# A minibinder against a lytic transglycosylase

The target was a lytic transglycosylase from Enterobacterales, possibly a single domain of that protein. Its site comprised the edge and face of a β-sheet, bordered by loops and short helices. The binder, an 84-residue miniprotein, met it mainly through its first helix, the following loop and a C-terminal strand.

Target sequence: CFIHVIRDKGWVRVSFLDDDLKEFLLYSFKLLDNGTLFLSMAVHREFAKNGERGVGFLNVSSGTTYLFNEDGNTIVREESFEPHVLEESQTVTDISGNYDHFPEFGHYESLIRIER

Starting binder sequence: NAVADAAYRRKSYLEEEVISFGLQEDPKASKLMKKVKKFVKSIEKNLDSIPAEVLEKIIEKTFDKFFKEFLKILKENGYKKIPV

This is the structural model for those sequences.
Amino acid sequence: CFIHVIRDKGWVRVSFLDDDLKEFLLYSFKLLDNGTLFLSMAVHREFAKNGERGVGFLNVSSGTTYLFNEDGNTIVREESFEPHVLEESQTVTDISGNYDHFPEFGHYESLIRIER
Amino acid sequence: NAVADAAYRRKSYLEEEVISFGLQEDPKASKLMKKVKKFVKSIEKNLDSIPAEVLEKIIEKTFDKFFKEFLKILKENGYKKIPV
């Protein structure tokens, strides 16, 4: 698991890797004006079984992207590549679990949890 | 078409990278994504006129340059990576 920080933009991204070091899940957090983090994007990826180690994006068979808004409106993008199909829809989700606090050094437990 | 699908995978991944780091409105990242979209359209137009092996090499080399440009944009925005 890796935490990525873009200090200048107030962004925190958490990357979850499988045993082949392919990123199968990421959570992207926007830093709000009040200092809390809001989970604004989640991406889940599935990989083709014939994929090579370490080059995850070349092996993606399908992926689902959630783009969350604080009002609960959520864009869901579903994409596959053999053949290429992209479907986008809108729904309302419960975003009460999308909030977190910016981590103090060494205290990442809330950010690195897979369940949200 | 397998060549087109490979280009779509790389474009989709780079687009996700830009959005997931909050850079969709960064001027340099926006310009990069415009170049990426234009390049993929060019690949689509040439699927029947250029051999697949040649297109695949062009796609690989061109996206290597796009990813290097993206990495520079990340560094310019104070990117840090923390293993946990």
């Amino acid at each position: 698991c890796f935490i990525h920080v873009i200090r200048d933009k107030g962004w925190v991204r958490v990357s979850f890797l499988d045993d082949d070091l392919k990123e199968f899940l990421l959570y992207s957090f926007k830093l709000l004006d009040n200092g809390t983090l809001f989970l604004s994007m989640a991406v889940h990826r599935e990989f083709a079984k014939n994929g090579e180690r370490g080059v995850g994006f070349l092996n993606v068979s399908s992926g689902t992207t959630y783009l969350f808004n604080e009002d609960g409106n959520t864009i869901v993008r579903e994409e596959s590549f053999e053949p290429h199909v992209l479907e986008e829809s809108q729904t309302v989700t419960d975003i009460s679990g999308n909030y977190d606090h910016f981590p103090e050094f060494g205290h990442y437990e809330s950010l690195i949890r897979i369940e949200r | 078409n397998a060549v087109a699908d490979a280009a779509y995978r790389r474009k989709s991944y780079l687009e996700e990278e830009v959005i997931s780091f909050g850079l969709q409105e960064d001027p340099k990242a926006s310009k990069l994504m415009k170049k990426v979209k234009k390049f993929v359209k060019s690949i689509e137009k040439n699927l029947d006129s250029i051999p697949a092996e040649v297109l695949e090499k062009i796609i690989e080399k061109t996206f290597d340059k796009f990813f290097k440009e993206f990495l520079k944009i990340l560094k310019e925005n104070g990117y840090k990576k923390i293993p946990v």

All structures and binding effects described here were computed, not measured. Each trial was compared with the parent sequence, meaning the best design up to that point.

## The terminal strand and the rim of the site

Trial 1, K81E/P83I, altered two binder strand residues that lay against target F2, with K81 also touching target H4. Predicted binding was essentially unchanged, and the parent sequence stayed. Both replacements kept those contacts, suggesting some freedom of side chain here.

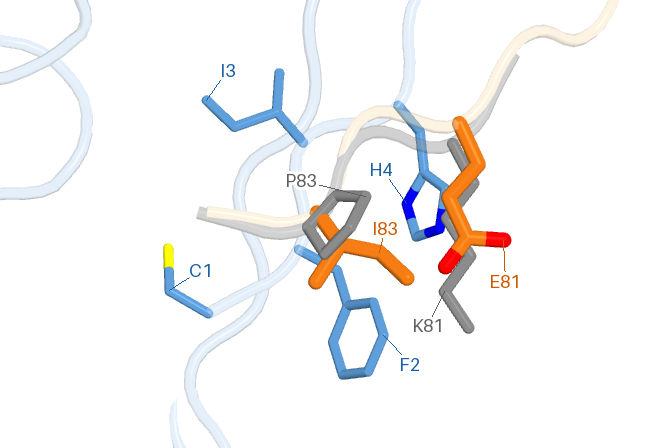
K81E/P83I beside target C1, F2, I3 and H4, with old side chains gray, new ones orange and target residues blue. Dashes in these pictures mark polar contacts in a single prediction; only those that persist from model to model count as bonds in the text.

In trial 2, E17D/N77E, the binder's E17 had formed a salt bridge with target R13, while N77 had only grazed the target's I6–K9 segment. The pair was predicted to weaken binding and was dropped. D17 kept the bridge and E77 added one to target K9, but binder R10 and F67 both left target F57. Losing that packing may have outweighed the new ion pair.

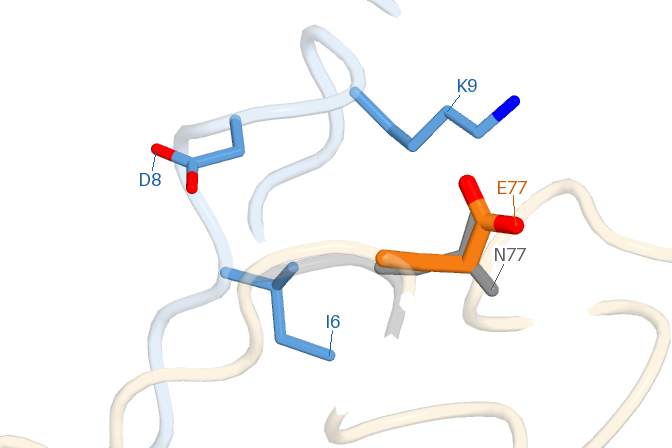
N77E with target I6, D8 and K9.

Trial 3 introduced G22I/V84G. Binder G22 had lain at the fringe of target W11; V84 had hydrogen-bonded to the backbone of target C1 and rested on I3, Y108 and I112. The result was a large predicted loss, with no reliable bound structure, and neither change was kept. Removing a hydrophobic anchor or crowding the loop could each have been responsible.

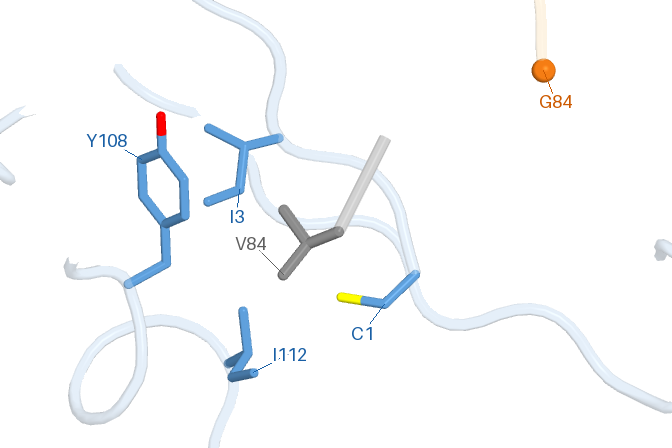
V84G, overlaid on the parent's pose, with target C1, I3, Y108 and I112.

Trial 4 combined V36A, in the second helix and without steady target contact, with K80E, where the binder's backbone paired with target V5. This was predicted to strengthen binding, and V36A/K80E entered the parent sequence. E80 preserved the pairing and formed a salt bridge with target R7. A negative charge plausibly suited that neighbor better than a positive one, although V36A could also have contributed.

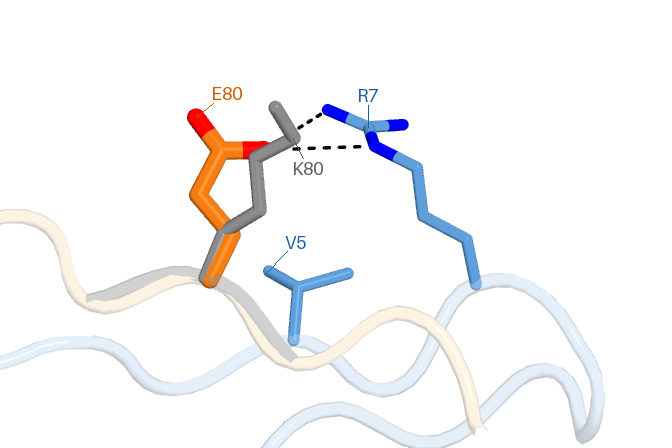
K80E with target V5 and R7.

## The first helix against the sheet

Before trial 5, S12Y/Y79Q, binder S12 had hydrogen-bonded to target E79, and binder Y79 had lain on target H4 and I6, hydrogen-bonding to H4. The variant was less likely to bind, by the model, and was set aside. Y12 bonded to target R45 instead and touched V60, E79 and F81, while Q79 kept its hydrogen bond but stopped packing on H4. The added bulk apparently did not compensate for the contacts lost.

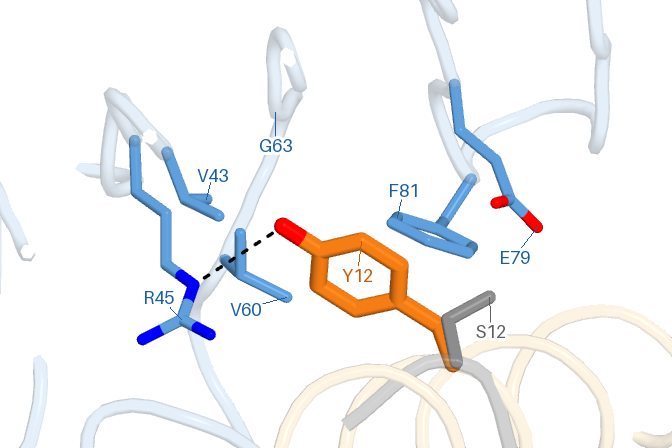
S12Y with target R45, V60, E79 and F81.

Trial 6, S12T/K81G, revisited the serine bonded to target E79 and the lysine covering target F2 and H4. It was predicted to diminish binding and was not retained. T12 kept the hydrogen bond, but G81 made little contact, and binder V84 lost its backbone bond to target C1. Flexible glycine may have loosened the strand.

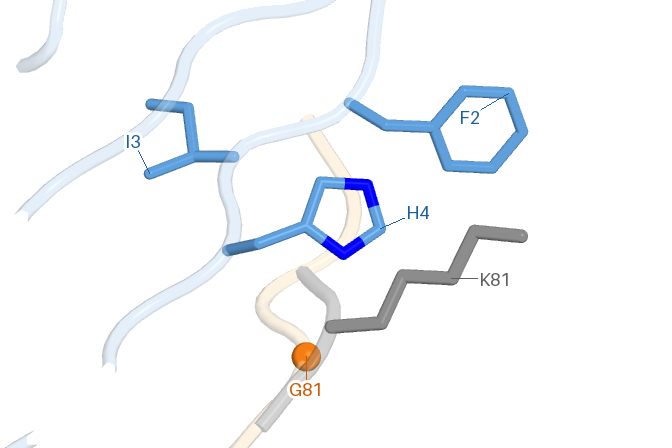
K81G with target F2, I3 and H4.

The substitutions in trial 7 were F21K/P83V. Binder F21 had nestled among target H4, I6 and R13, and P83 had touched target F2. A predicted loss followed, leaving the parent sequence in place. K21 gave up H4 and brought a positive charge close to R13, a likely source of repulsion, while V83 made no steady contact.

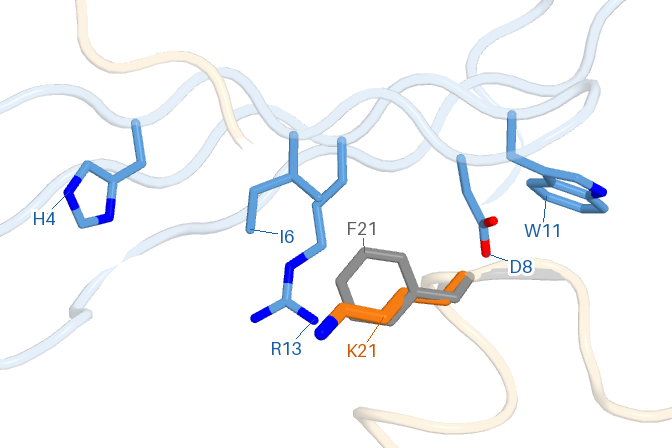
F21K with target H4, I6 and R13.

Trial 8 made Y13D/E16W in the middle of the helix. Binder Y13 had leaned on target R45 and F57; E16 had touched target M41 and formed a salt bridge with R45, though near the like-charged target E79. The pair was predicted to weaken binding greatly and was discarded. D13 scarcely reached the target, and W16 lay across target M41, T65, L67 and R77. Neither engaged R45, which may explain why the new packing was insufficient.

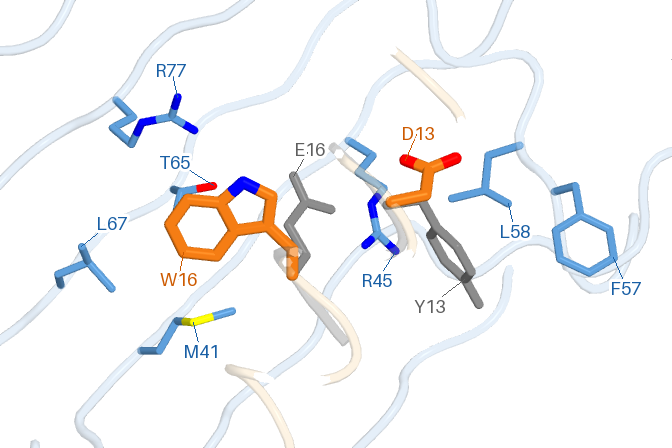
Y13D/E16W with target M41, R45, F57, T65, L67 and R77.

Trial 9, Y13W/G22R, enlarged both the tyrosine resting on target R45 and F57 and the loop glycine near target W11. By the model, this design was far less likely to bind, and it was not kept. No dependable pose emerged to show why, though either side chain might have been too large.

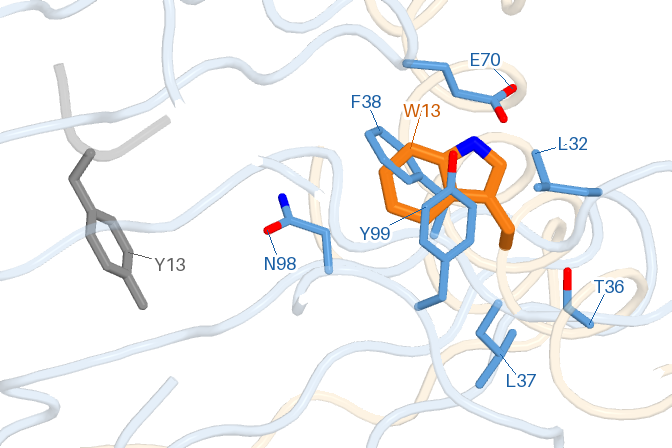
Y13W, overlaid on the parent's pose, with target L32, T36, L37, F38, E70, N98 and Y99.

In trial 10, Y8T/E16Y replaced the binder's contact with target H84 and its salt-bridge partner for target R45. The predicted loss was large, and the parent sequence stood. The binding mode was too uncertain to interpret, but the result echoed E16W, hinting that a bulky ring fitted position 16 poorly.

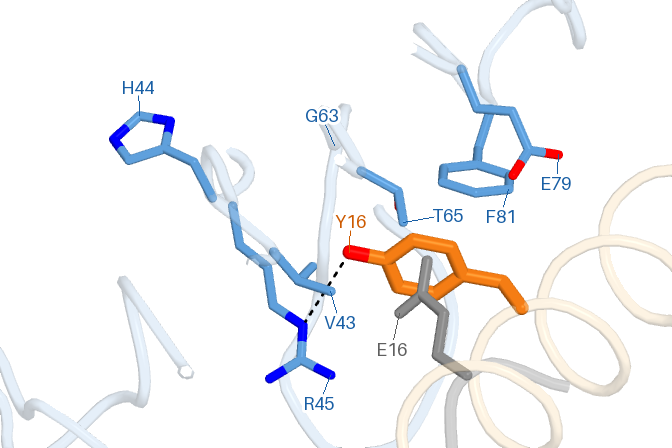
E16Y with target V43, R45, T65 and E79.

## Charged contacts along the helix and strand

Trial 11, S12R/E80Y, changed the residues that had hydrogen-bonded to target E79 and formed the salt bridge with target R7. The variant was about as likely to bind, by the model, and was not adopted. R12 formed a salt bridge with target E79, albeit near target R77. Y80 lost the R7 bridge but kept the backbone pairing and packed on target V5. These changes may have offset one another, and the R7 bridge appeared replaceable.

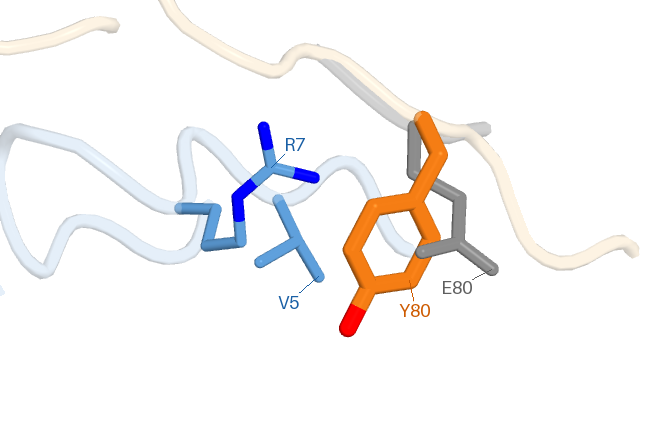
E80Y with target V5 and R7.

Trial 12 introduced R9I/I19F. Binder R9 had packed on target L58 and F81, hydrogen-bonded to the V60 backbone and formed a salt bridge with E82; I19 had touched target M41. The substitutions were predicted to diminish binding and were dropped. I9 touched target V55 and F81 but could make neither polar interaction, and F19 only brushed the target. Greater hydrophobicity seemed a poor trade for those specific contacts.

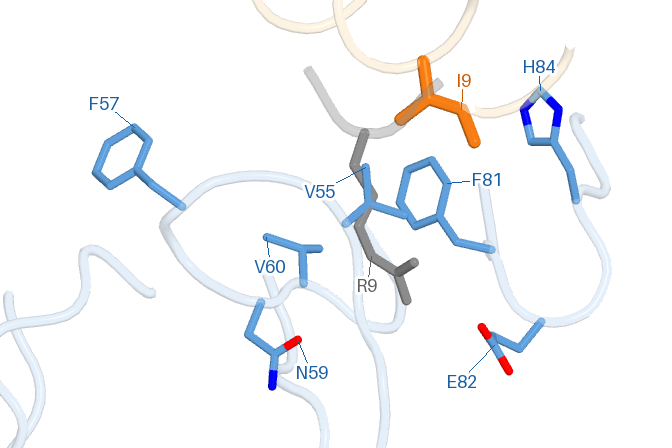
R9I with target V55, V60, F81 and E82.

In trial 13, E76Y/P83D, the original binder residues had skimmed target D8 and rested on target F2, respectively. No real change in binding was predicted, so the parent sequence remained. Y76 stayed peripheral and D83 still touched F2, consistent with permissive positions at the rim.

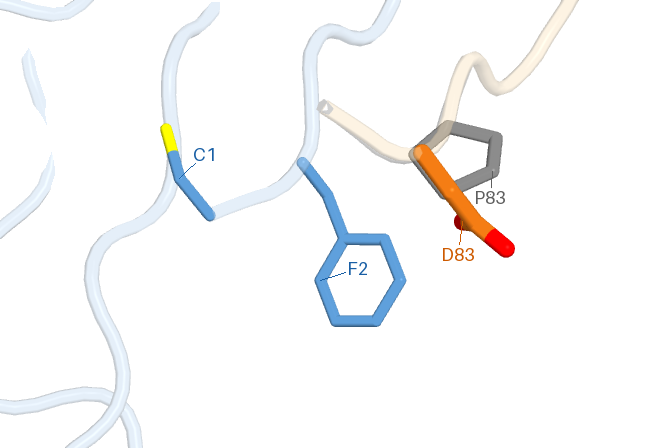
P83D with target C1 and F2.

Trial 14, D5R/E15Q, removed two acids from the helix. Binder D5 had touched target F81 and bonded to the backbone of target E82 despite their like charges, and E15 had formed a salt bridge with target R77. Binding was predicted to weaken, and the pair was rejected. R5 packed on F81 and E82 and bonded to the F81 backbone, whereas Q15 had no steady partner. The missing bridge was one possible cause.

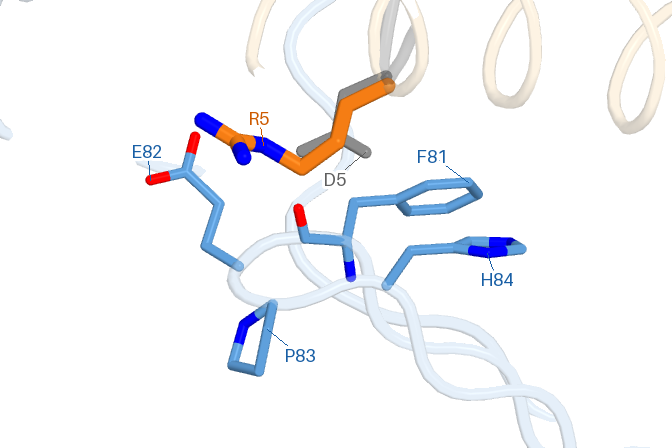
D5R with target F81, E82, P83 and H84.

## The end of the first helix and its loop

Trial 15, F21L/Y79E, replaced two binder rings that shared target H4 and I6, with F21 also touching target R13. The predicted effect was neutral, and the parent sequence was retained. L21 preserved all three contacts, and binder E79 kept its packing but lost the hydrogen bond to H4. Neither ring therefore seemed essential in this combination.

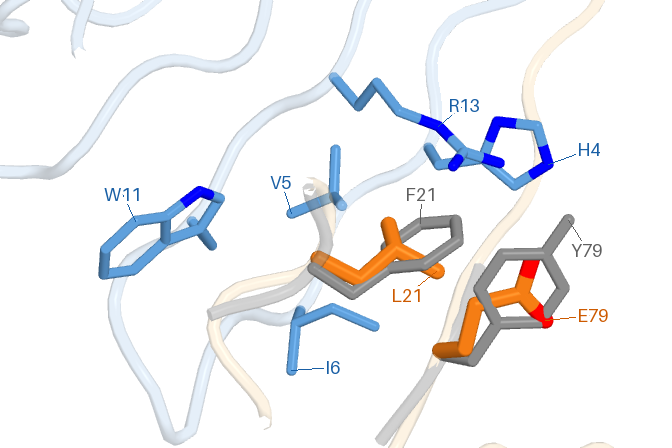
F21L/Y79E with target H4, I6 and R13.

Trial 16 made S20Y/L23D. Binder S20 had formed backbone hydrogen bonds with target W11 and S28 and another hydrogen bond with R13, while L23 had rested on target K9. This was predicted to diminish binding sharply and was not carried forward. The binder shifted, Y20 lost those bonds, and D23 found no steady partner, not even K9. Tyrosine was probably too large for so close an approach, though the loss of leucine may also have mattered.

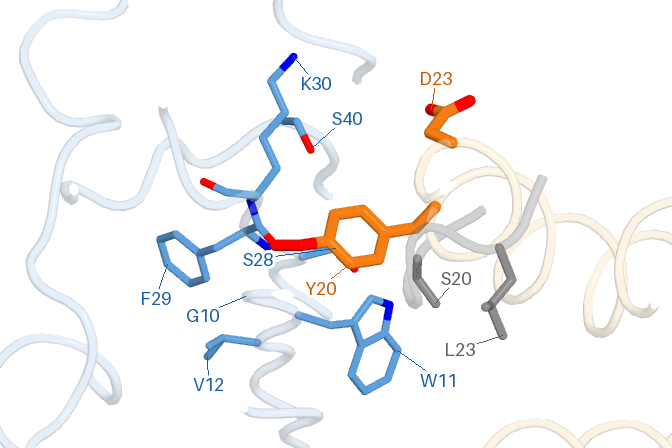
S20Y/L23D with target W11, V12, S28 and K30.

In trial 17, F21L/G22S altered the ring among target H4, I6 and R13 and the glycine beside target W11. A large predicted loss kept both out of the parent sequence. L21 no longer reached H4, and S22 pressed on W11. Since F21L had been tolerated alongside Y79E, suspicion fell on G22S: this loop may need glycine's small size or backbone freedom.

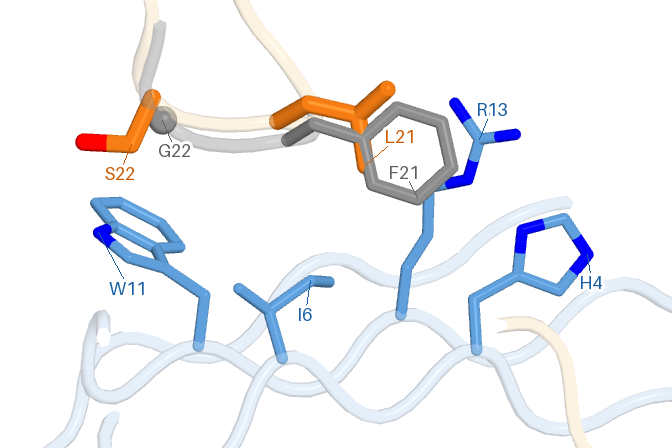
F21L/G22S with target H4, I6, W11 and R13.

Trial 18, E16Q/L23F, changed the binder glutamate lying on target M41 between R45 and E79, together with the leucine on target K9. The pair was predicted to boost binding and joined the parent sequence. Q16 kept M41 and hydrogen-bonded to R45, presumably without the repulsion from target E79. F23 reached target I6 as well as K9, and binder G22 gained a backbone hydrogen bond to K9. Either substitution, or both, could have supplied the gain.

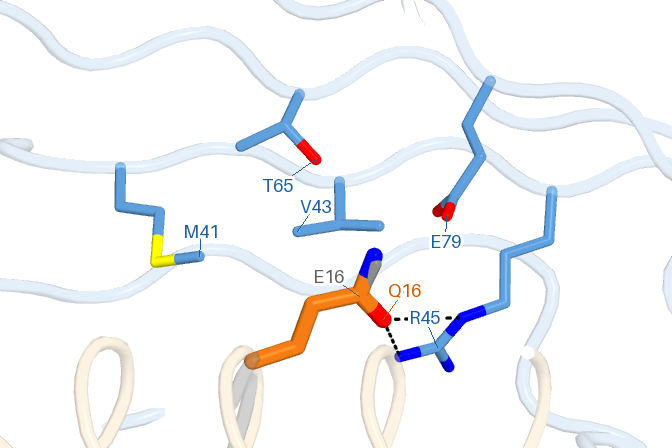
E16Q with target M41, R45 and E79.

Trial 19, F23L/Y79E, replaced the phenylalanine on target I6 and K9 and the tyrosine on target H4 and I6. The variant was less likely to bind, by the model, and was dropped. L23 lost I6, and the G22 bond to K9 disappeared; binder E79 hydrogen-bonded to H4 but no longer packed on it. Because Y79E had been tolerated with F21L, the result suggested, without proving, that F23 mattered.

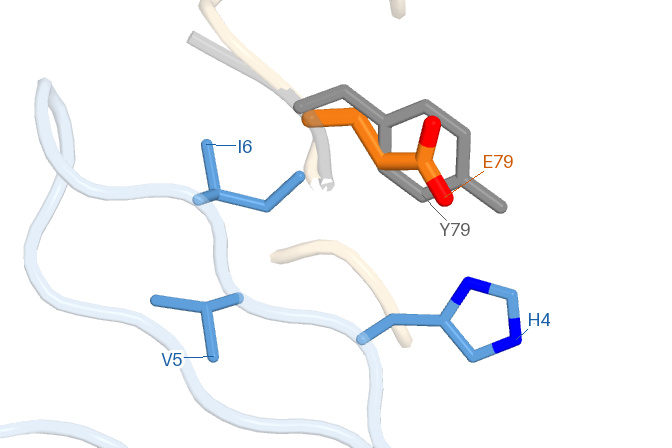
Y79E with target H4, V5 and I6.

## The interface as a whole

The best design carried E16Q/L23F/V36A/K80E. It had a confidently modelled interface and represented a large predicted gain over the starting binder.

Final binder sequence: NAVADAAYRRKSYLEQEVISFGFQEDPKASKLMKKAKKFVKSIEKNLDSIPAEVLEKIIEKTFDKFFKEFLKILKENGYEKIPV

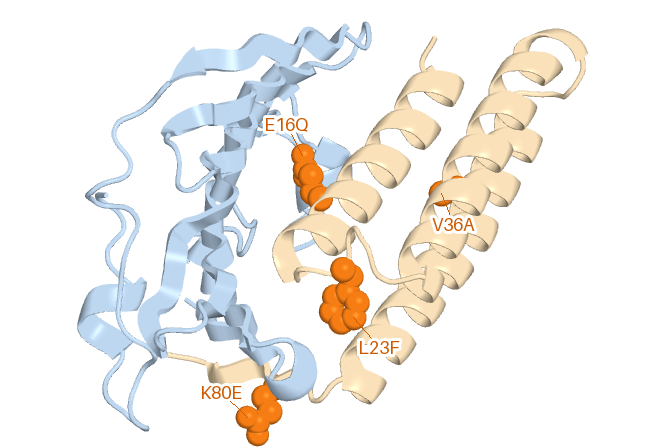
The final complex, with the target pale blue, the binder pale orange and side chains differing from the start as orange spheres.

The predictions favored a binder strand paired with the backbone of target C1, I3 and V5, ending in a hydrophobic V84 against target I3, Y108 and I112. An acid at binder position 80 complemented target R7, although tyrosine was tolerated alongside S12R. Positions 81 and 83 accepted varied side chains in designs that kept contact with target F2.

Along the helix, they favored R9 for the target's V60 backbone and E82, Y13 against target R45 and F57, and neutral, polar Q16 between target R45 and E79. Around the loop, they favored a small S20, a hydrophobic residue at 21, glycine at 22 and phenylalanine at 23 to cover target I6 and K9.

Because substitutions came in pairs, these preferences remained inferences. The changes to avoid, by the model, were any side chain at binder position 22, bulky rings at 16 or 20, a positive charge at 21 beside target R13, and glycine at 81 or 84.